# Reshaping a minibinder against holo-[acyl-carrier-protein] synthase

An arginine stands at the edge of a cluster of phenylalanines on holo-[acyl-carrier-protein] synthase from Caldicellulosiruptor, placing a positive charge beside an oily patch. Our 81-residue minibinder lays a helix across this site.

Target: MIFNIGIDIVEVERFKNIKRFDSFLKRVFTQKELEYIRSKNFNMLTIAGYFAAKEAVAKALSTGIVFGFKDIEIQKDTNGCPKVKLYNRAKEICENLKITNIVLSISHQNSVAVACAIAEKEE

Starting binder: MDEVYLAVSEDGVWQILAEVDGKEIIFSFDSEEAYDSFLFELLGADDDETLEATSDDGNVYEFTAQEDGSIAVTLIEEAAQ

Here is the predicted structure of the unmutated complex.
Amino acid sequence: MIFNIGIDIVEVERFKNIKRFDSFLKRVFTQKELEYIRSKNFNMLTIAGYFAAKEAVAKALSTGIVFGFKDIEIQKDTNGCPKVKLYNRAKEICENLKITNIVLSISHQNSVAVACAIAEKEE
Amino acid sequence: MDEVYLAVSEDGVWQILAEVDGKEIIFSFDSEEAYDSFLFELLGADDDETLEATSDDGNVYEFTAQEDGSIAVTLIEEAAQ
Repeated sequence: MIFNIGIDIVEVERFKNIKRFDSFLKRVFTQKELEYIRSKNFNMLTIAGYFAAKEAVAKALSTGIVFGFKDIEIQKDTNGCPKVKLYNRAKEICENLKITNIVLSISHQNSVAVACAIAEKEE
Repeated sequence: MDEVYLAVSEDGVWQILAEVDGKEIIFSFDSEEAYDSFLFELLGADDDETLEATSDDGNVYEFTAQEDGSIAVTLIEEAAQ
């Protein structure tokens, strides 16, 4: 059954004024995420989509609890579909809420990325 | 160890949570824009650069971007007594 839904919308303009973009990437994304972002030549919609996905997942898991950005890792399966892996505090919260799965979708057009996360729990 | 956590907004509440000396400290922002501005400035700061914010209980904390990519949070001023 559905526990909660998180939706986030991120415009690439949101990153325009970041003083040290390389530091921002290092602080927000895991090494696996950075490898993928690098493979896409640091495409801004890719970055915005992954950031939106982390925020959407955080919203789907939150009952007023917050997470570190790296505790929510966005991955791609062999078909290119986004998947979520949780670490540390985010993983503990999932276990305590008995959440068994998080379904994630990411889309983007023009300068906007949208992510939707659905947290599921067993009956 | 001090860590900065992403606050999740509900119904127009924008917050950052930090754990300082085993206590959870809450930093509330008046708008999504204020929250985003502080968060992105912090995440994109130079190593060892500092930012200040006042917690909901009135204390002033210093956020320091670390060389290893972490963020340290230190109490620098207690609320007036």

Every structure and outcome here is computed, and none is measured in a laboratory. Each candidate is built on and compared with the reference, the best design so far. Residues belong to the binder unless marked as the target's.

## Candidate 1: F40A and L43Y

On the helix, Phe40 nestles among target Arg14, Phe15, Ile18, Phe24 and Phe51, while Leu43 meets target Phe24, Val28 and Phe69. Do these swaps leave binding better or worse?

Prediction: Worse, so the reference stays. Tyr43 keeps the leucine's contacts, but Ala40 reaches only target Ile18. Emptying the aromatic pocket is the likely cost, though neither swap is tested alone.

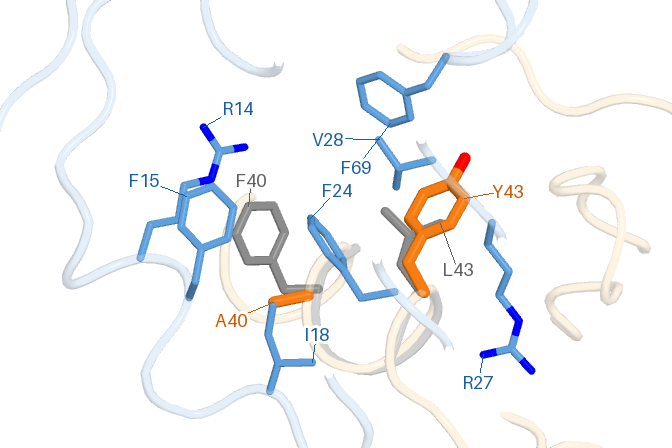
F40A and L43Y near target Phe15, Ile18 and Phe24, with old side chains gray, new ones orange and target residues blue. The close-ups each come from a single predicted structure, whose polar contacts are dashed; only those that persist from model to model count as bonds in the text.

## Candidate 2: L6I and L17F

Loop residue Leu6 touches target Phe69 and shares a backbone hydrogen bond with target Phe67. Strand residue Leu17 grazes target Val66. Is this variant a stronger or weaker binder?

Prediction: Neither, and the reference stays. Ile6 still touches target Phe69 but loses the hydrogen bond, and Phe17 makes no lasting contact. Both changes seem tolerable.

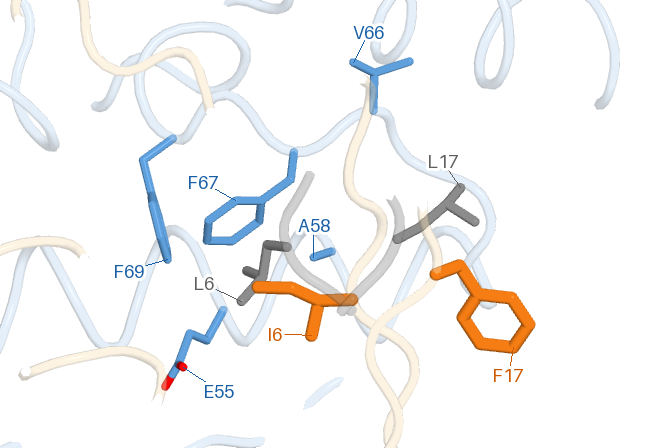
L6I and L17F with target Val66, Phe67 and Phe69.

## Candidate 3: D36T, D46L and Q66I

Helix residue Asp36 forms a salt bridge with target Arg14, as loop residue Asp46 does with target Lys19 and Arg20. Strand residue Gln66 brushes target Arg27. True or false: this variant would outperform the reference.

Prediction: False, it would underperform, and it is dropped. Thr36 and Leu46 merely rest against the target's arginines, and Ile66 stays marginal. Lost charge pairing probably contributes.

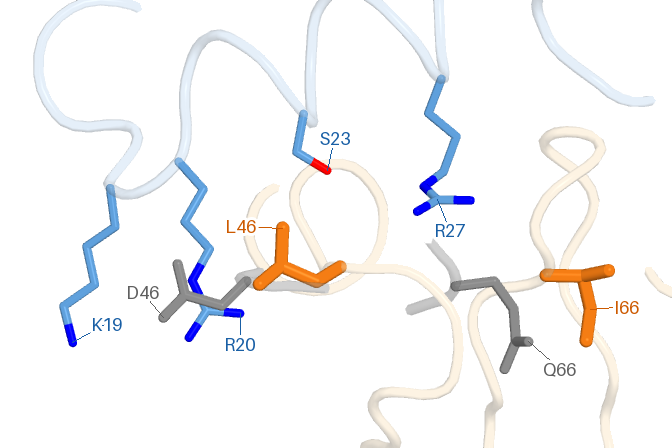
D46L and Q66I with target Lys19, Arg20 and Arg27.

## Candidate 4: L6Y, G44F and A80E

Leu6 touches target Phe69, Gly44 at the helix's end bonds to the backbone of target Arg20, and Ala80 lies outside the interface. Is binding tightened or loosened?

Prediction: Loosened, by the look of it, so the reference stays. Tyr6 adds target Ala58, and Glu80 finds no partner. Phe44 takes over target Ile18 and Phe24 from Phe40, suggesting that the rings compete for one pocket.

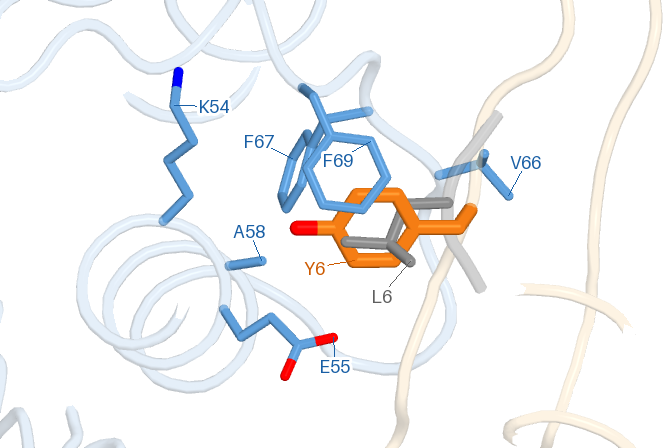
L6Y with target Ala58, Phe67 and Phe69.

## Candidate 5: E10D, D46L and E49R

Loop residue Glu10 skims target Thr63. Asp46 pairs with target Lys19 and Arg20, and strand residue Glu49 shares that lysine. Could you say whether the binder attaches better after these swaps?

Prediction: No, it attaches less well, and none is kept. Asp10 stays peripheral, while Leu46 and Arg49 give up the salt bridges. This basic target loop appears to prefer acidic partners.

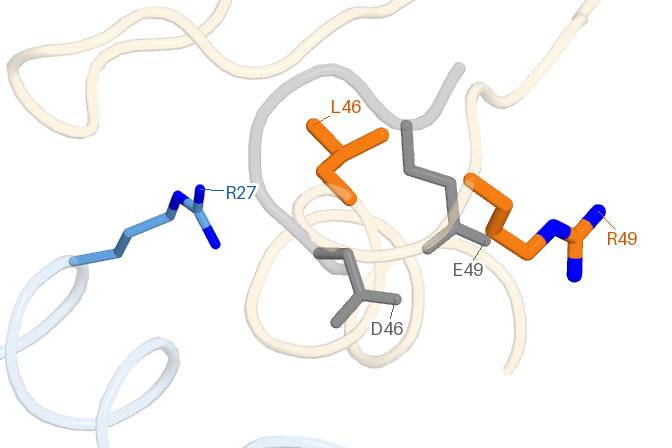
D46L and E49R with target Arg27, the old binder overlaid on the new pose.

## Candidate 6: D36W, L43D and G44F

Along the helix, Asp36 pairs with target Arg14, Leu43 covers target Phe24, Val28 and Phe69, and Gly44 bonds to target Arg20. Does binding come out better or worse?

Prediction: Far worse, and the reference stays. The binder cannot be placed reliably, so its new contacts are unknown. Burying an aspartate against hydrophobic residues is plausibly costly, and the larger rings may add crowding.

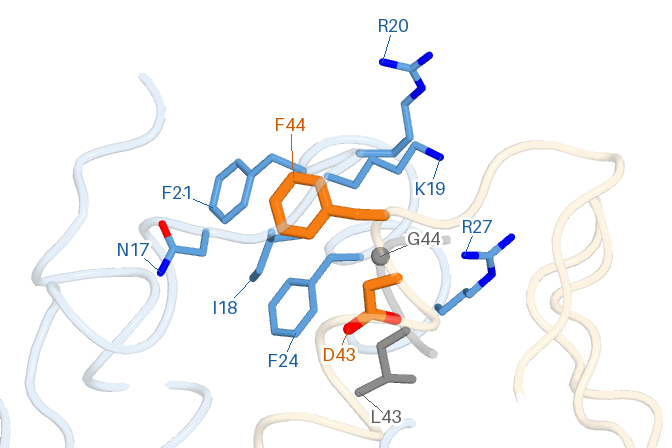
L43D and G44F near target Arg20, Phe24 and Arg27, with the variant overlaid on the earlier pose.

## Candidate 7: D11P, Y35R and D36F

Loop residue Asp11 and helix residue Tyr35 have no regular target partner, while Asp36 pairs with target Arg14. Is this variant stronger or weaker than the reference?

Prediction: Stronger, and all three swaps carry forward. Arg35 forms a salt bridge with target Glu55, Phe36 lies against target Arg14 and Glu55, and Glu33 takes over pairing with that arginine. Pro11 stays out of contact, so the helix swaps are the likelier contributors.

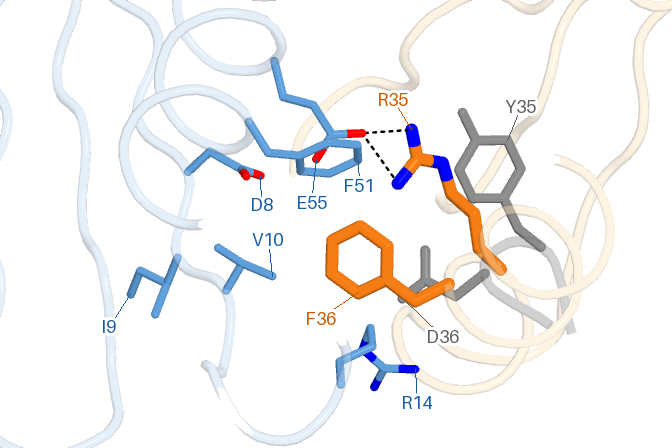
Y35R and D36F with target Arg14, Phe51 and Glu55.

## Candidate 8: A7V, P11K and E33A

Loop residues Ala7 and Pro11 make no lasting contact, and helix residue Glu33 pairs with target Arg14. True or false: this variant would bind better than the reference.

Prediction: False, the two would tie, and the reference stays. Val7 reaches target Ala58, Lys11 finds no partner, and Ala33 loses the salt bridge. The changes may cancel, or each may matter little.

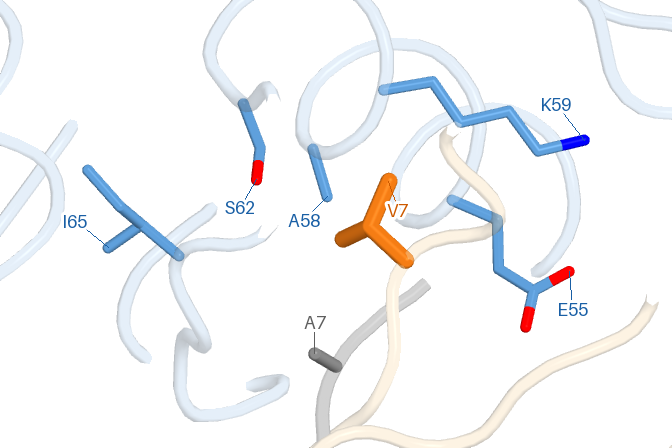
A7V near target Ala58 and Lys59, with the old binder overlaid on the new pose.

## Candidate 9: E19D, E32D and E67Q

Strand residue Glu19 contacts target Val66 and Arg89. Helix residue Glu32 sits near the like charges of target Asp8 and Glu55, and loop residue Glu67 grazes target Lys26. Do the swaps tighten or loosen binding?

Prediction: Seemingly neither, so none is kept. Asp32 no longer crowds the target's acids but gains no firm partner. Asp19 and Gln67 behave like their predecessors, as conservative swaps often do.

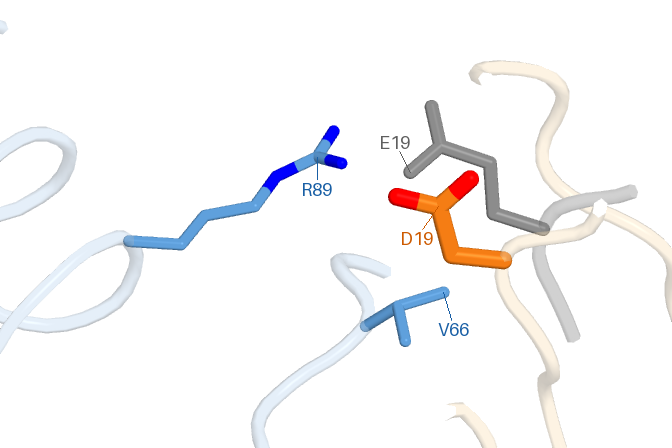
E19D with target Val66 and Arg89.

## Candidate 10: E32R and G69Y

Glu32 faces target Asp8 and Glu55, while strand residue Gly69 just reaches target Arg27. Does the binder attach better with these swaps?

Prediction: Yes, and this becomes the reference. Arg32 hydrogen-bonds to the backbone of target Ile9, although it approaches the positive target Arg14. Tyr69 lies across target Ser23, Lys26 and Arg27, hydrogen-bonding to the lysine. Relieved repulsion between acids, added contact or both could explain the gain.

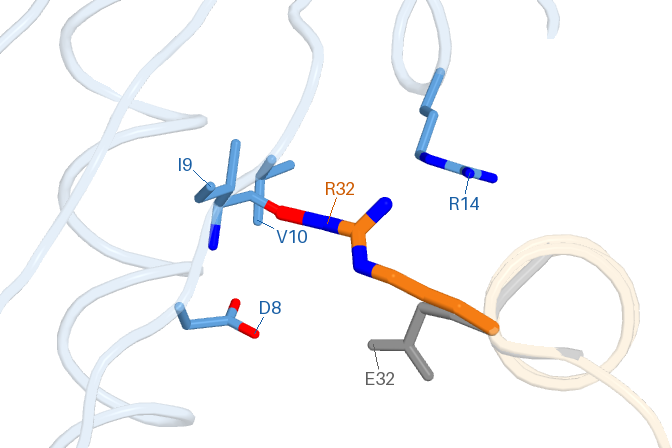
E32R with target Asp8, Ile9 and Arg14.

## Candidate 11: E24L, R35H and L42F

Strand residue Glu24 leans on target Val66. On the helix, Arg35 pairs with target Glu55 and Leu42 brushes target Arg27. Is binding left better or worse?

Prediction: Far worse, so the reference stays. Leu24 and Phe42 keep similar contacts, but His35 loses touch with the target. Histidine is shorter and mostly neutral, making the broken salt bridge the leading suspect.

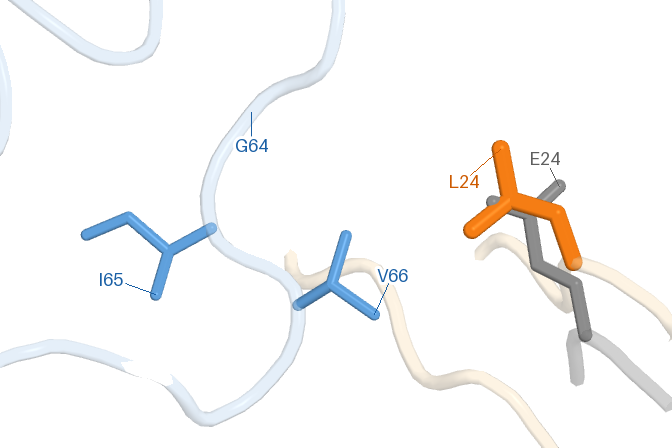
E24L with target Gly64, Ile65 and Val66.

## Candidate 12: R32F and F36W

In the reference, Arg32 bonds to target Ile9 and Phe36 rests on target Arg14 and Phe51. Do these swaps make a stronger or weaker binder?

Prediction: Weaker, and both are dropped. Phe32, whose ring cannot donate that hydrogen bond, loses contact. Trp36 keeps its neighbors and adds target Glu55. Lost polarity at 32 or extra bulk at 36 may be responsible.

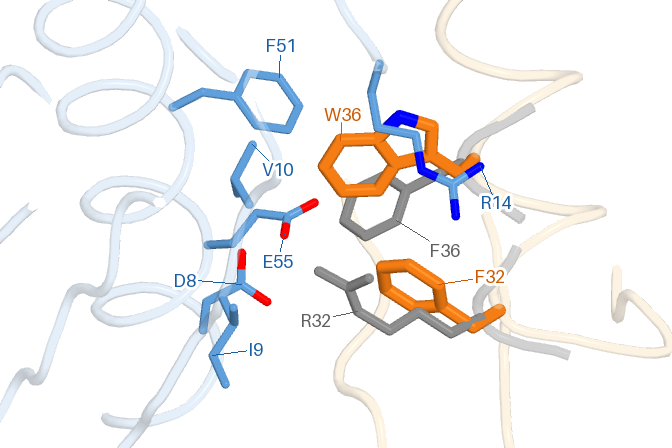
R32F and F36W with target Ile9, Arg14, Phe51 and Glu55.

## Candidate 13: R32Q and Y69G

Arg32 bonds to target Ile9, and Tyr69 covers target Ser23, Lys26 and Arg27. True or false: this variant would outperform the reference.

Prediction: False, they would tie, and the reference stays. Gln32 hydrogen-bonds to target Asp8, while Gly69 gives up the tyrosine's contacts. This hints that candidate 10 owes more to a polar, non-acidic residue at 32 than to Tyr69.

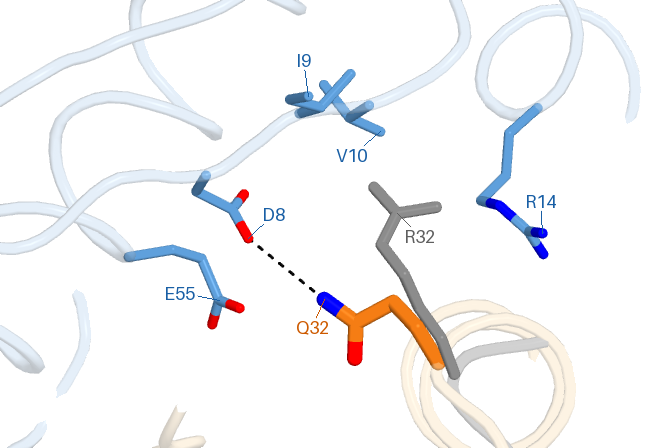
R32Q with target Asp8, Ile9 and Arg14.

## Candidate 14: E24Y, R35N and L39S

Glu24 touches target Val66, Arg35 pairs with target Glu55, and helix residue Leu39 presses against target Phe69. Is binding tightened or loosened?

Prediction: Greatly loosened, it appears, so the reference stays. No dependable pose emerges to explain why. Asparagine lacks the positive charge and serine the hydrophobic bulk, so the helix may lose both kinds of grip.

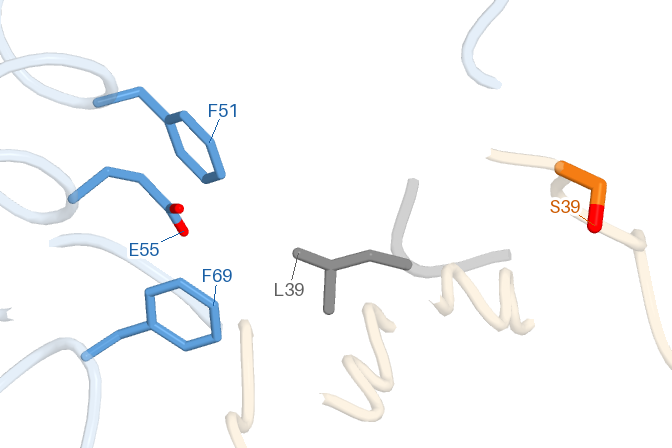
L39S near target Phe51, Glu55 and Phe69, with the variant overlaid on the earlier pose.

## Candidate 15: L17V, F40R and G44L

Leu17 now rests on target Val66, Phe40 fills the aromatic pocket, and Gly44 bonds to target Arg20. Would you say the binder attaches better after these swaps?

Prediction: No, far less well, and none is kept. Its position is too uncertain for contacts to be read. A charge in the oily pocket and crowding at 44 are plausible causes.

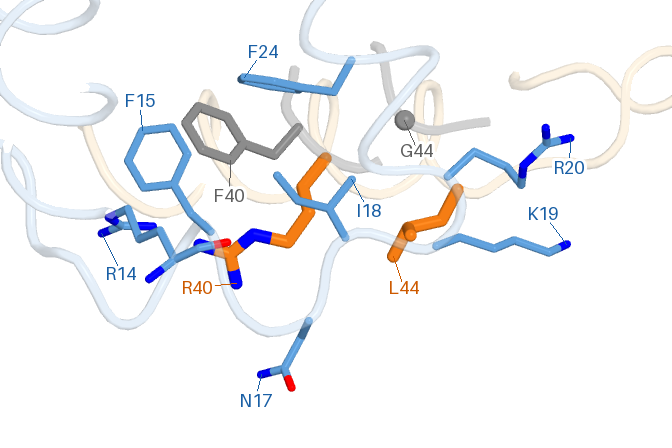
F40R and G44L near target Phe15, Ile18 and Phe24, with the variant overlaid on the earlier pose.

## Candidate 16: E24D and F40Y

Glu24 touches target Val66, and Phe40 sits among target Arg14, Phe15, Ile18, Phe24 and Phe51. Does this variant bind better or worse?

Prediction: Worse, so the reference stays. Asp24 trades target Val66 for a salt bridge with target Arg89. Tyr40 keeps the pocket contacts, but Phe36 loses target Arg14 and Phe51. The added hydroxyl may disturb neighboring packing, though its effect is not isolated.

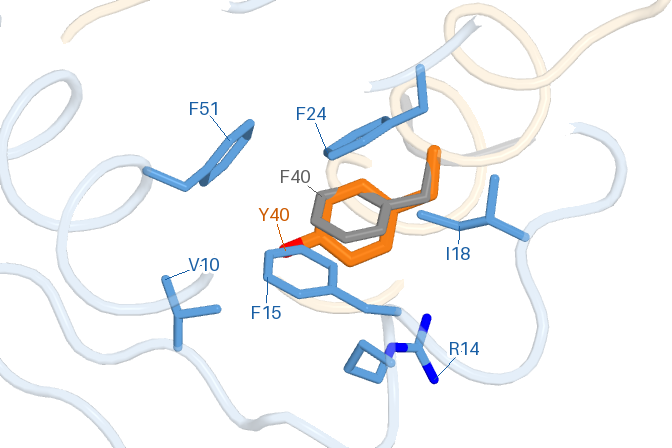
F40Y with target Arg14, Phe15, Phe24 and Phe51.

## Candidate 17: E33S and E49Q

Glu33 forms a salt bridge with target Arg14, as Glu49 does with target Lys19. Is this variant a stronger or weaker binder?

Prediction: Neither, about on par, and the reference stays. Ser33 and Gln49 only graze those partners, while Glu19 regains a salt bridge with target Arg89. The lost pairings seem dispensable or compensated.

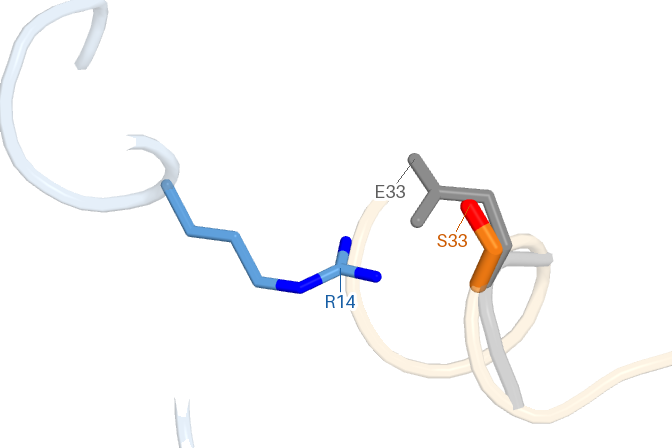
E33S with target Arg14.

## What this target wants

Candidate 10 is the best design overall, with a confidently modelled interface and better predicted binding than the start. It carries D11P, E32R, Y35R, D36F and G69Y.

Final binder: MDEVYLAVSEPGVWQILAEVDGKEIIFSFDSREARFSFLFELLGADDDETLEATSDDGNVYEFTAQEDYSIAVTLIEEAAQ

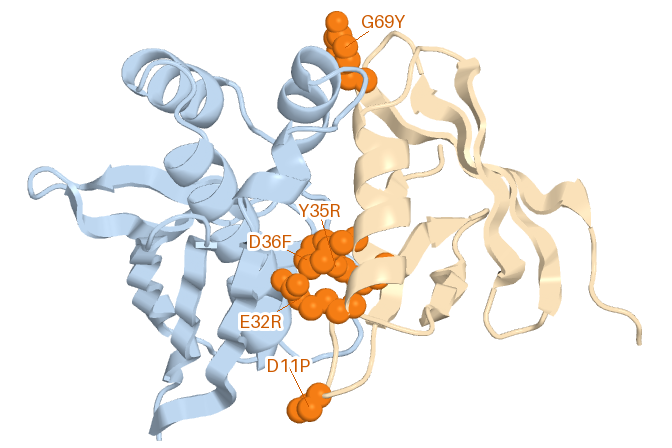
The final complex, with the target pale blue, the binder pale orange and side chains that differ from the start shown as orange spheres.

Because every candidate combines swaps, preferences at single positions are inferences. The predictions favor a hydrophobic helix face: Phe40 in the pocket around target Phe15, Phe24 and Phe51, Phe36 beside it, and Leu39 and Leu43 against target Phe69. Around that core, they favor Arg35 opposite target Glu55, arginine or glutamine at 32 near target Asp8 and Ile9, and Asp46 facing target Lys19 and Arg20. Glu33, Glu49 and Tyr69 appear more negotiable.

The predictions disfavor designs that shrink Phe40, put polar or charged groups into the hydrophobic face, replace Gly44 with something bulky, or remove the charge at 35 or 46.